Q: The target is a DUF4252 domain-containing protein from Hyphomicrobiales: MRFGALAVGLLLIAGCADHFGPGLVQLAAGRGWEPLPIQNWVVNDGINPKAMVFCTPADCQRPGVAALLSFEGREAADMARTLALNPARLAREFSKRPKAKQAEKPKSTTTVSRFKQDGTDGILVEIRARDGGRLAATAILYARKDNTLSMAIAVTDDSQAAQDVARATWASR

The starting design is a 65-residue minibinder: MKEISKAIKIIFILIRFYIKLIMNDDKSDDNFAEKAIKTFEKFPKIKDDDELSDKLYDLLDKYFD

Co-folded model of the target and the binder:
């Protein structure tokens, strides 16, 4: 007899406008994810993210950052072309250092690989310490339909976790 | 011409924010989320290529050292 009311109540508790207004439904505050303010980035850089969220080590077993973005028209086409580049070419773009730093030996290496998630194209960018210890893994899911490019980006310390968070971000479209 | 840099820059900004976030986790305190938000608001703008690149690689070298 309380089953329907409890389900509605749980949604209200977890999904108050303060925490879920710009958030992602599958990366919710009840799971430790907090929204980032996007207004300055929209105003200053012309980026229109649907949501950006983060989770700290205090609140998550595995901290992370996630963003859901869309782009239109020629910009969407240009960005989609970039994302479809050869992995070795992408790895070079992520590895370019400023001229002032090119004489210094990098402390990390960057690799790029491709994956598919439920039929959606993905890119995995791994920045790894030279000793093989620390990792920053970025998973990007993207798709272009008509004139719109959709992107889900997730950054974590583990490649599979990054893909899982990107999948949750993508599903929150 | 607009090259491939905007998609790369967006990804870089998020990577840099993530690294700053986890480098500050040792000081988890009452207002850690507020510090993270302020850190994000200070991020280099996408159109400022040299600043973004400099700050990213400084942070990468520090974190991975």
């Amino acid at each position: 007899m309380r089953f329907g009311a409890l389900a509605v109540g749980l949604l209200l508790i977890a999904g108050c406008a303060d925490h879920f207004g710009p958030g992602l439904v599958q990366l919710a505050a009840g799971r430790g994810w907090e929204p980032l303010p996007i207004q300055n980035w929209v105003v200053n850089d012309g980026i229109n993210p649907k949501a950006m969220v983060f989770c700290t080590p205090a609140d998550c077993q595995r901290p992370g950052v996630a963003a859901l973005l869309s782009f239109e028209g020629r910009e969407a086409a240009d960005m989609a072309r970039t994302l479809a580049l050869n992995p070795a070419r992408l790895a070079r773009e992520f590895s370019k250092r400023p001229k002032a730093k090119q004489a210094e030996k990098p402390k990390s290496t960057t690799t790029v690989s491709r994956f598919k998630q439920d039929g959606t194209d993905g890119i995995l960018v791994e920045i790894r310490a030279r000793d093989g210890g620390r990792l920053a893994a970025t998973a990007i899911l993207y798709a272009r339909k008509d004139n719109t490019l959709s992107m889900a980006i997730a950054v974590t310390d583990d490649s599979q976790a990054a893909q899982d968070v990107a999948r949750a971000t993508w599903a929150s479209r | 011409m607009k090259e491939i840099s905007k998609a790369i820059k967006i990804i870089f900004i998020l990577i840099r924010f993530y690294i700053k976030l986890i480098m500050n986790d040792d000081k988890s305190d009452d207002n850690f989320a507020e510090k993270a938000i302020k850190t994000f608001e200070k991020f280099p703008k996408i159109k400022d290529d040299d600043e973004l690149s400099d700050k990213l690689y400084d942070l990468l070298d520090k974190y991975f050292d």

Where do they meet?

A: Binder helix 1 lies across a largely hydrophobic target surface that includes F54, V65, M79 and F94. Helix 2 covers the target's L36, P37 and W41, while helix 3 meets its charged stretch from K96 to K107. All structures and binding outcomes here are computer predictions, not measurements.

Q: What does D54E, in helix 3, do as a first step?

A: It is predicted to be harmless. Aspartate only grazes target P98 and K101, and the longer glutamate rests against P98 with the same charge. Only improvements are kept, so the starting design remains the baseline.

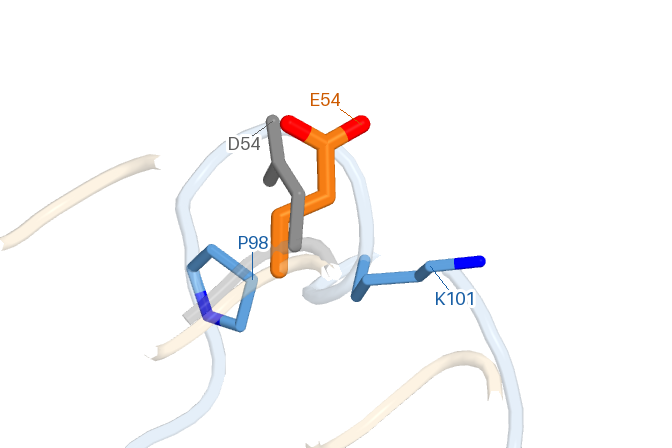
D54E beside target P98 and K101, with the old side chain gray, the new one orange and target residues blue. These views use one predicted model apiece and draw its polar contacts as dashes; some don't hold up in repeat predictions, and the text doesn't count them.

Q: What about F40G/F64Y, in helices 2 and 3?

A: The pair is predicted to bind worse. Glycine gives up the ring's packing against target L36, W41 and M52. Tyrosine keeps the contacts of binder F64 and adds hydrogen bonds to the target backbone at I127 and A136. That makes F40G the likelier cause, though neither substitution is isolated.

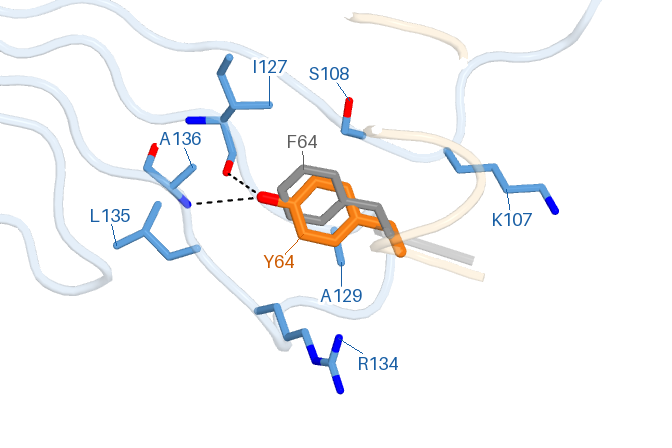
F64Y among target K107, I127, R134 and A136.

Q: And Y57H, in helix 3?

A: Predicted binding is about the same. Histidine loses tyrosine's hydrogen bond to the backbone of target F94, but keeps the one to K96 and still lies along R97 and P98, which may suffice.

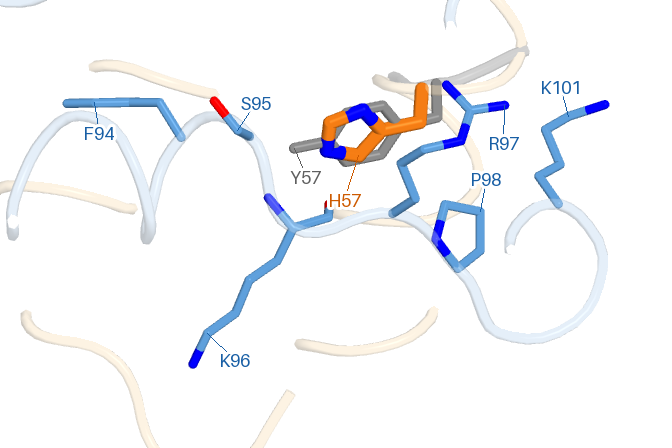
Y57H with target F94 through P98 and K101.

Q: How does I4A/F32P fare?

A: It is predicted to be harmless. Position 4, in the binder's opening loop, has no lasting target contact either way. In helix 2, proline preserves phenylalanine's contact with target T56 and adds A58, so an aromatic ring seems dispensable there.

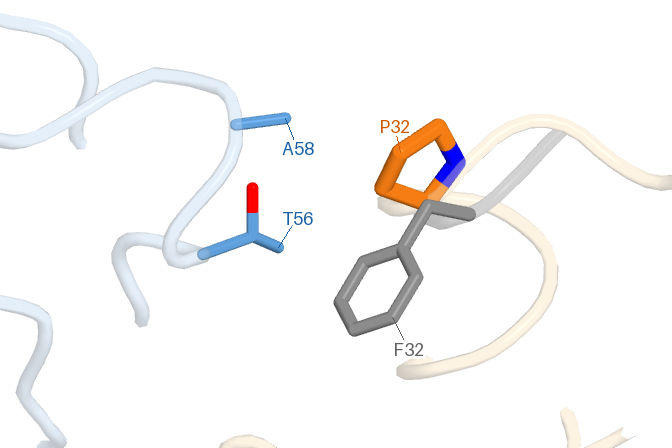
F32P next to target T56 and A58.

Q: What happens with F40L/D54F, in helices 2 and 3?

A: Little changes in predicted binding. Leucine merely brushes target W41, where phenylalanine packs well, while the new ring at 54 meets target P98, A100 and K101. Either leucine is an adequate replacement, or a gain at one site offsets a loss at the other.

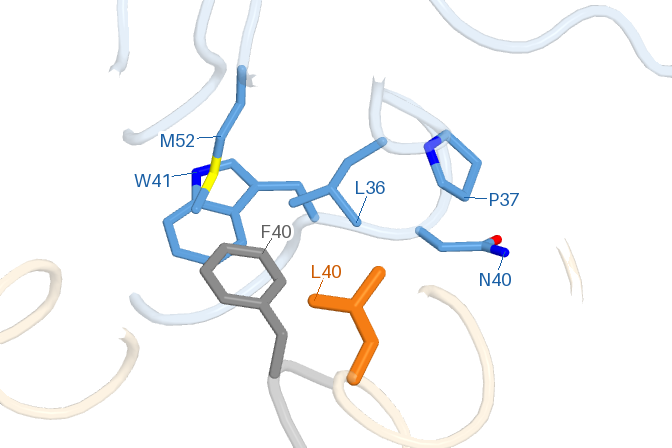
F40L near target L36, P37, W41 and M52.

Q: And D61W, in helix 3?

A: This substitution is predicted to be harmful. Tryptophan lies against target E104 and K107 and removes a negative charge near E104, but it sacrifices aspartate's salt bridge to target R97. That pairing probably matters more, although binder A36 and I46 also lose contacts.

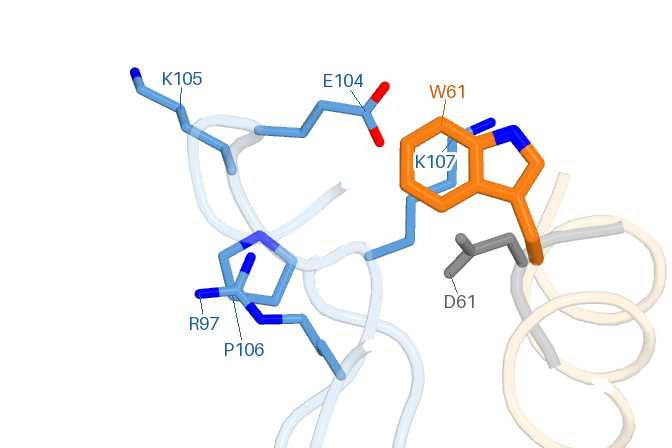
D61W with target R97, E104 and K107.

Q: What does L21Q/Y63I do?

A: The design is predicted to bind far worse. In helix 1, L21 rests on target F54; in helix 3, Y63 lies against target R134 and makes a backbone hydrogen bond with it. Neither replacement holds a contact, and the binder docks differently. Either loss could be responsible.

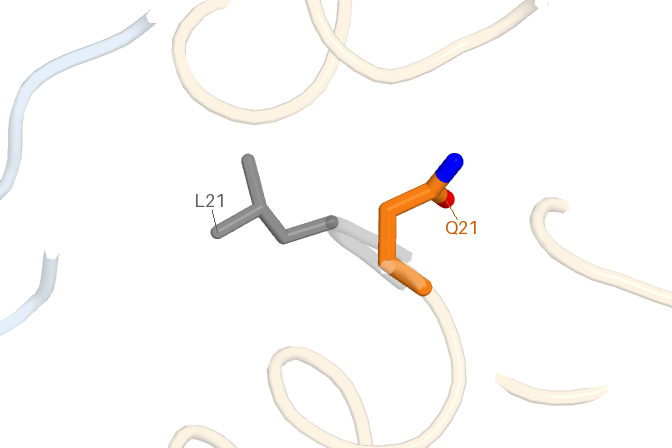
L21Q, with the old binder overlaid on the new pose.

Q: What about D25Y, in the loop after helix 1?

A: It is predicted to be helpful and becomes the baseline. Aspartate contacts only target P57, whereas tyrosine spreads over T56, P57 and A58 and hydrogen-bonds to the A58 backbone. A broad ring with a polar tip appears to suit this target loop.

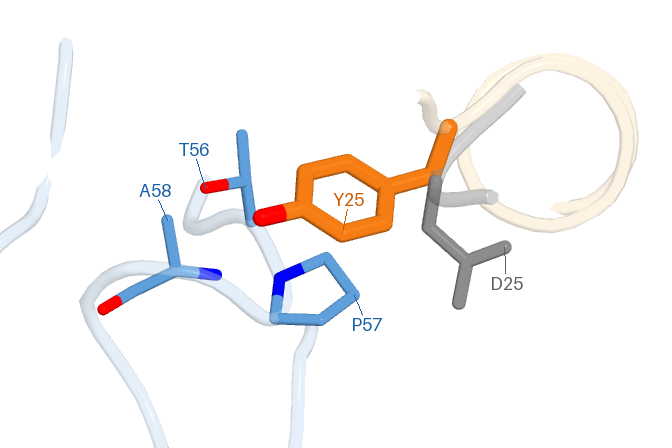
D25Y beside target T56, P57 and A58.

Q: And F17R/Y25T?

A: Predicted binding is far worse. F17, in helix 1, sits against target L36, F54 and V65, while arginine finds no stable partner. Threonine in the loop only skims target R134 as the binder adopts another pose. A charge plausibly suits F17's hydrophobic patch poorly, but Y25's contacts vanish too.

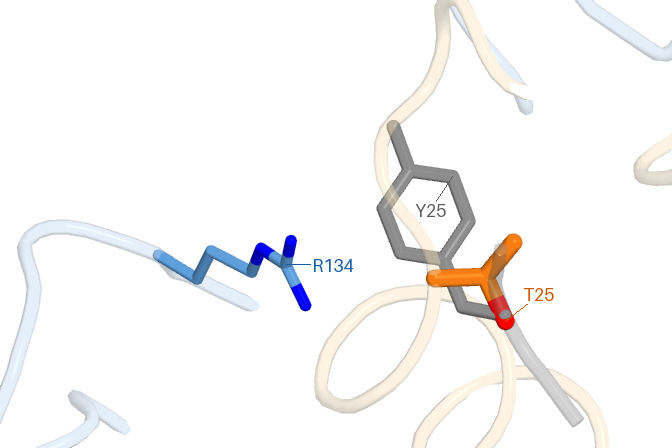
Y25T near target R134, with the old binder overlaid on the new pose.

Q: How does Y25H/K45A, in two binder loops, compare?

A: It is predicted to bind worse. Histidine retains target P57 but loses T56 and A58, including the hydrogen bond. Position 45 touches target N44 as either lysine or alanine, so Y25H is the stronger suspect.

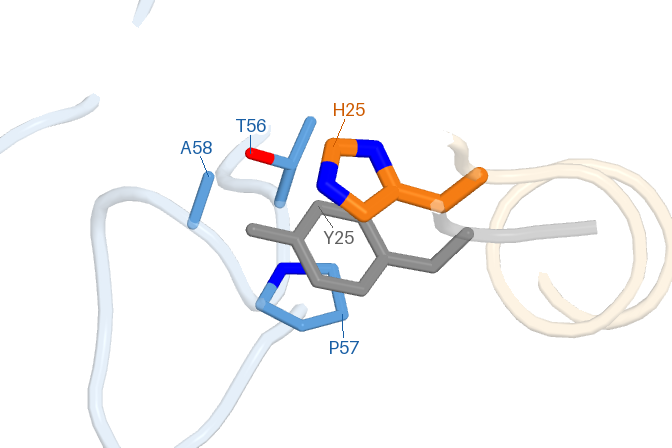
Y25H with target T56, P57 and A58.

Q: What about I37V, in helix 2?

A: The prediction is essentially unchanged. Valine, one carbon smaller, no longer reaches target F20 but still meets P37 and F54, which seems to be enough. The baseline keeps isoleucine.

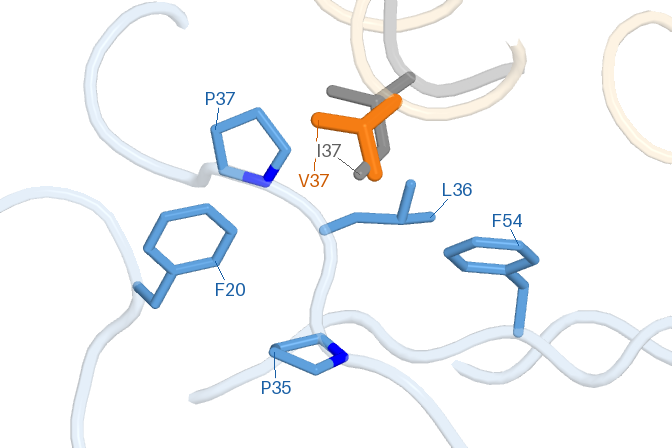
I37V among target F20, P37 and F54.

Q: And L56F/Y57H, both in helix 3?

A: Together they are predicted to be helpful, and both join D25Y in the baseline. L56 has no persistent target contact, and phenylalanine only grazes target F94 and I127. Histidine again keeps the hydrogen bond to target K96 and loses the one to F94. Since Y57H alone is neutral on the starting design, L56F or the combination may supply the gain, but the contacts do not clearly explain it.

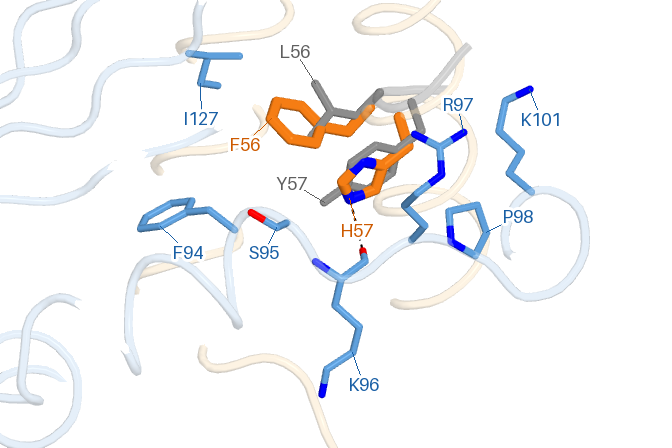
L56F/Y57H with target F94, K96, P98 and I127.

Q: What comes of K2F/Y18F?

A: This step is predicted to be very harmful. In the opening loop, K2 has no regular partner, while phenylalanine reaches target R81, T82 and L85 in a different pose. In helix 1, F18 stays on target V65 and V155 but lacks tyrosine's hydrogen bond to the D157 backbone. The pair alone cannot separate these effects.

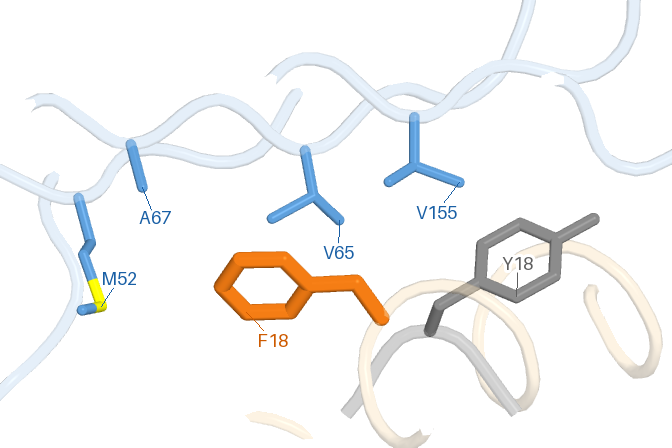
Y18F near target V65, A67 and V155, with the old binder overlaid on the new pose.

Q: And Y18F by itself?

A: It too is predicted to bind far worse. Removing just the hydroxyl costs the hydrogen bond to target D157 and contact with G64 and T156. The binder shifts, and its K6 loses a salt bridge to target E75. The hydroxyl probably helps hold helix 1 in register.

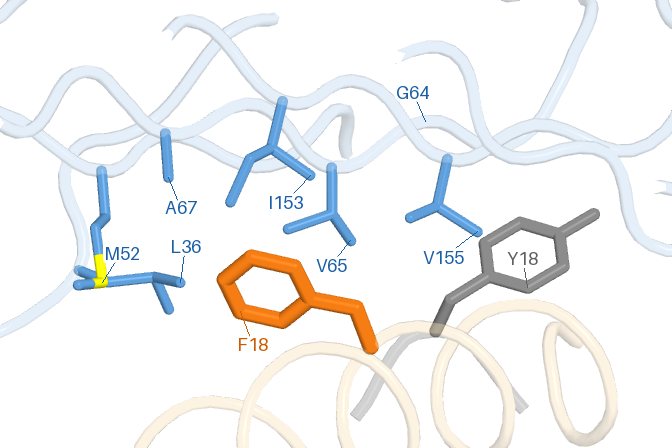
Y18F among target G64, V65, A67 and V155.

Q: What does Y25I do in the loop after helix 1?

A: The design is predicted to bind worse. Isoleucine touches target T56 in place of P57 and A58, and its side chain cannot hydrogen-bond to A58. Considering aspartate and histidine as well, this position seems to benefit from tyrosine's reach and hydroxyl together.

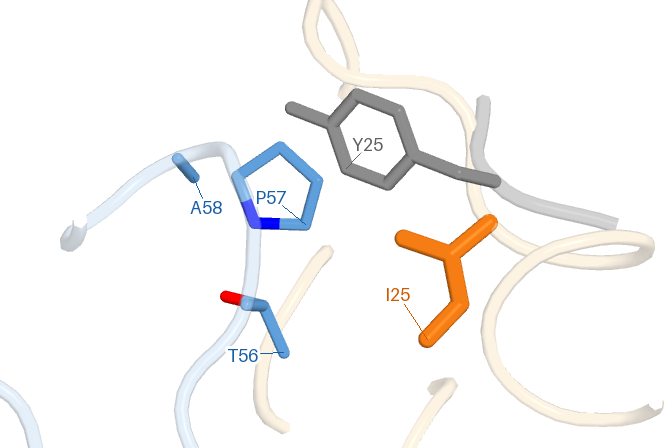
Y25I beside target T56, P57 and A58.

Q: How about A7G/D50E?

A: A large loss of binding is predicted. In helix 1, A7 nestles against target M79 and L83, whereas glycine only brushes target V43 in a shifted pose. Position 50, in helix 3, holds no target contact either way. Glycine is the likelier cause, since it removes a methyl group and tends to destabilize helices.

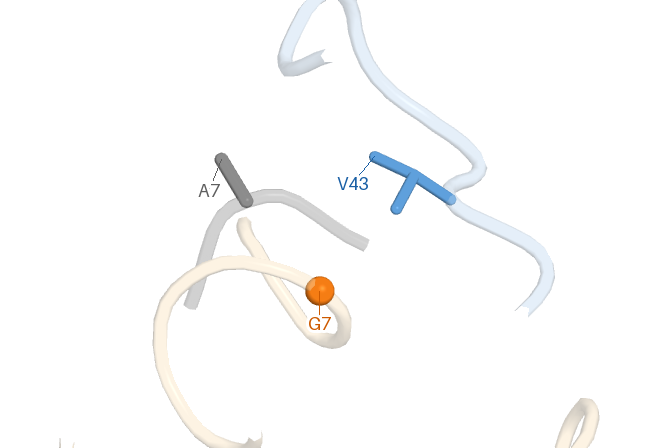
A7G near target V43, with the old binder overlaid on the new pose.

Q: And K2F by itself?

A: It is predicted to be harmless, and the baseline stands. The opening loop gains a contact with target K96 that lysine lacks, without evident benefit. This supports Y18F as the source of the harm when the two are paired.

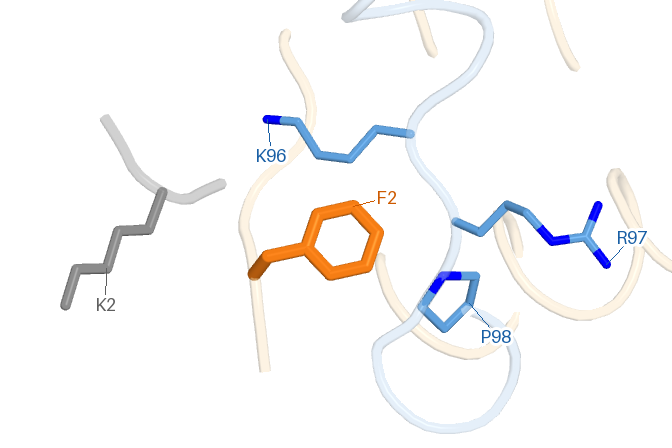
K2F near target K96, R97 and P98, with the old binder overlaid on the new pose.

Q: Which design is best overall?

A: The one carrying D25Y/L56F/Y57H, which is predicted to bind far better than the start and has a confidently modelled interface: MKEISKAIKIIFILIRFYIKLIMNYDKSDDNFAEKAIKTFEKFPKIKDDDELSDKFHDLLDKYFD

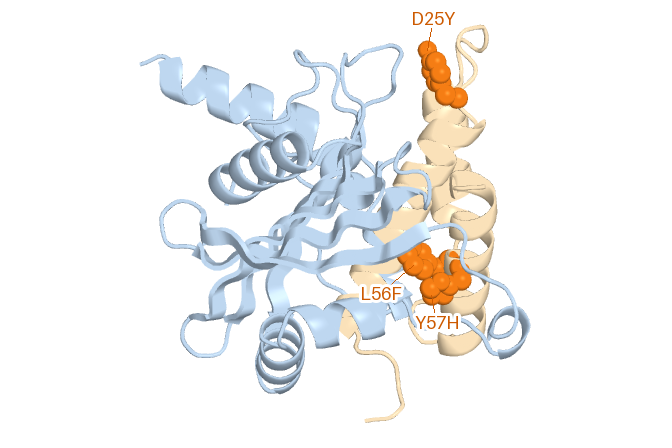
The final complex, with the target pale blue, the binder pale orange and the D25Y/L56F/Y57H side chains as orange spheres.

Q: What does this target want from a binder?

A: The predictions favor a hydrophobic face on helix 1, including A7, F17 and L21, with Y18 hydrogen-bonding to the backbone of target D157. They also favor tyrosine at binder position 25 for the target's P57 and A58, a sizeable hydrophobic side chain at 40, the F56/H57 pair, and aspartate at 61 opposite target R97.

Single substitutions argue against removing the hydroxyl at 18, putting isoleucine at 25 or trading the charge at 61 for tryptophan. Paired substitutions suggest, less certainly, avoiding glycine at 7 or 40, charged or polar side chains at 17 or 21, and isoleucine at 63. Binder positions 2, 4, 32, 37 and 54 appear more tolerant.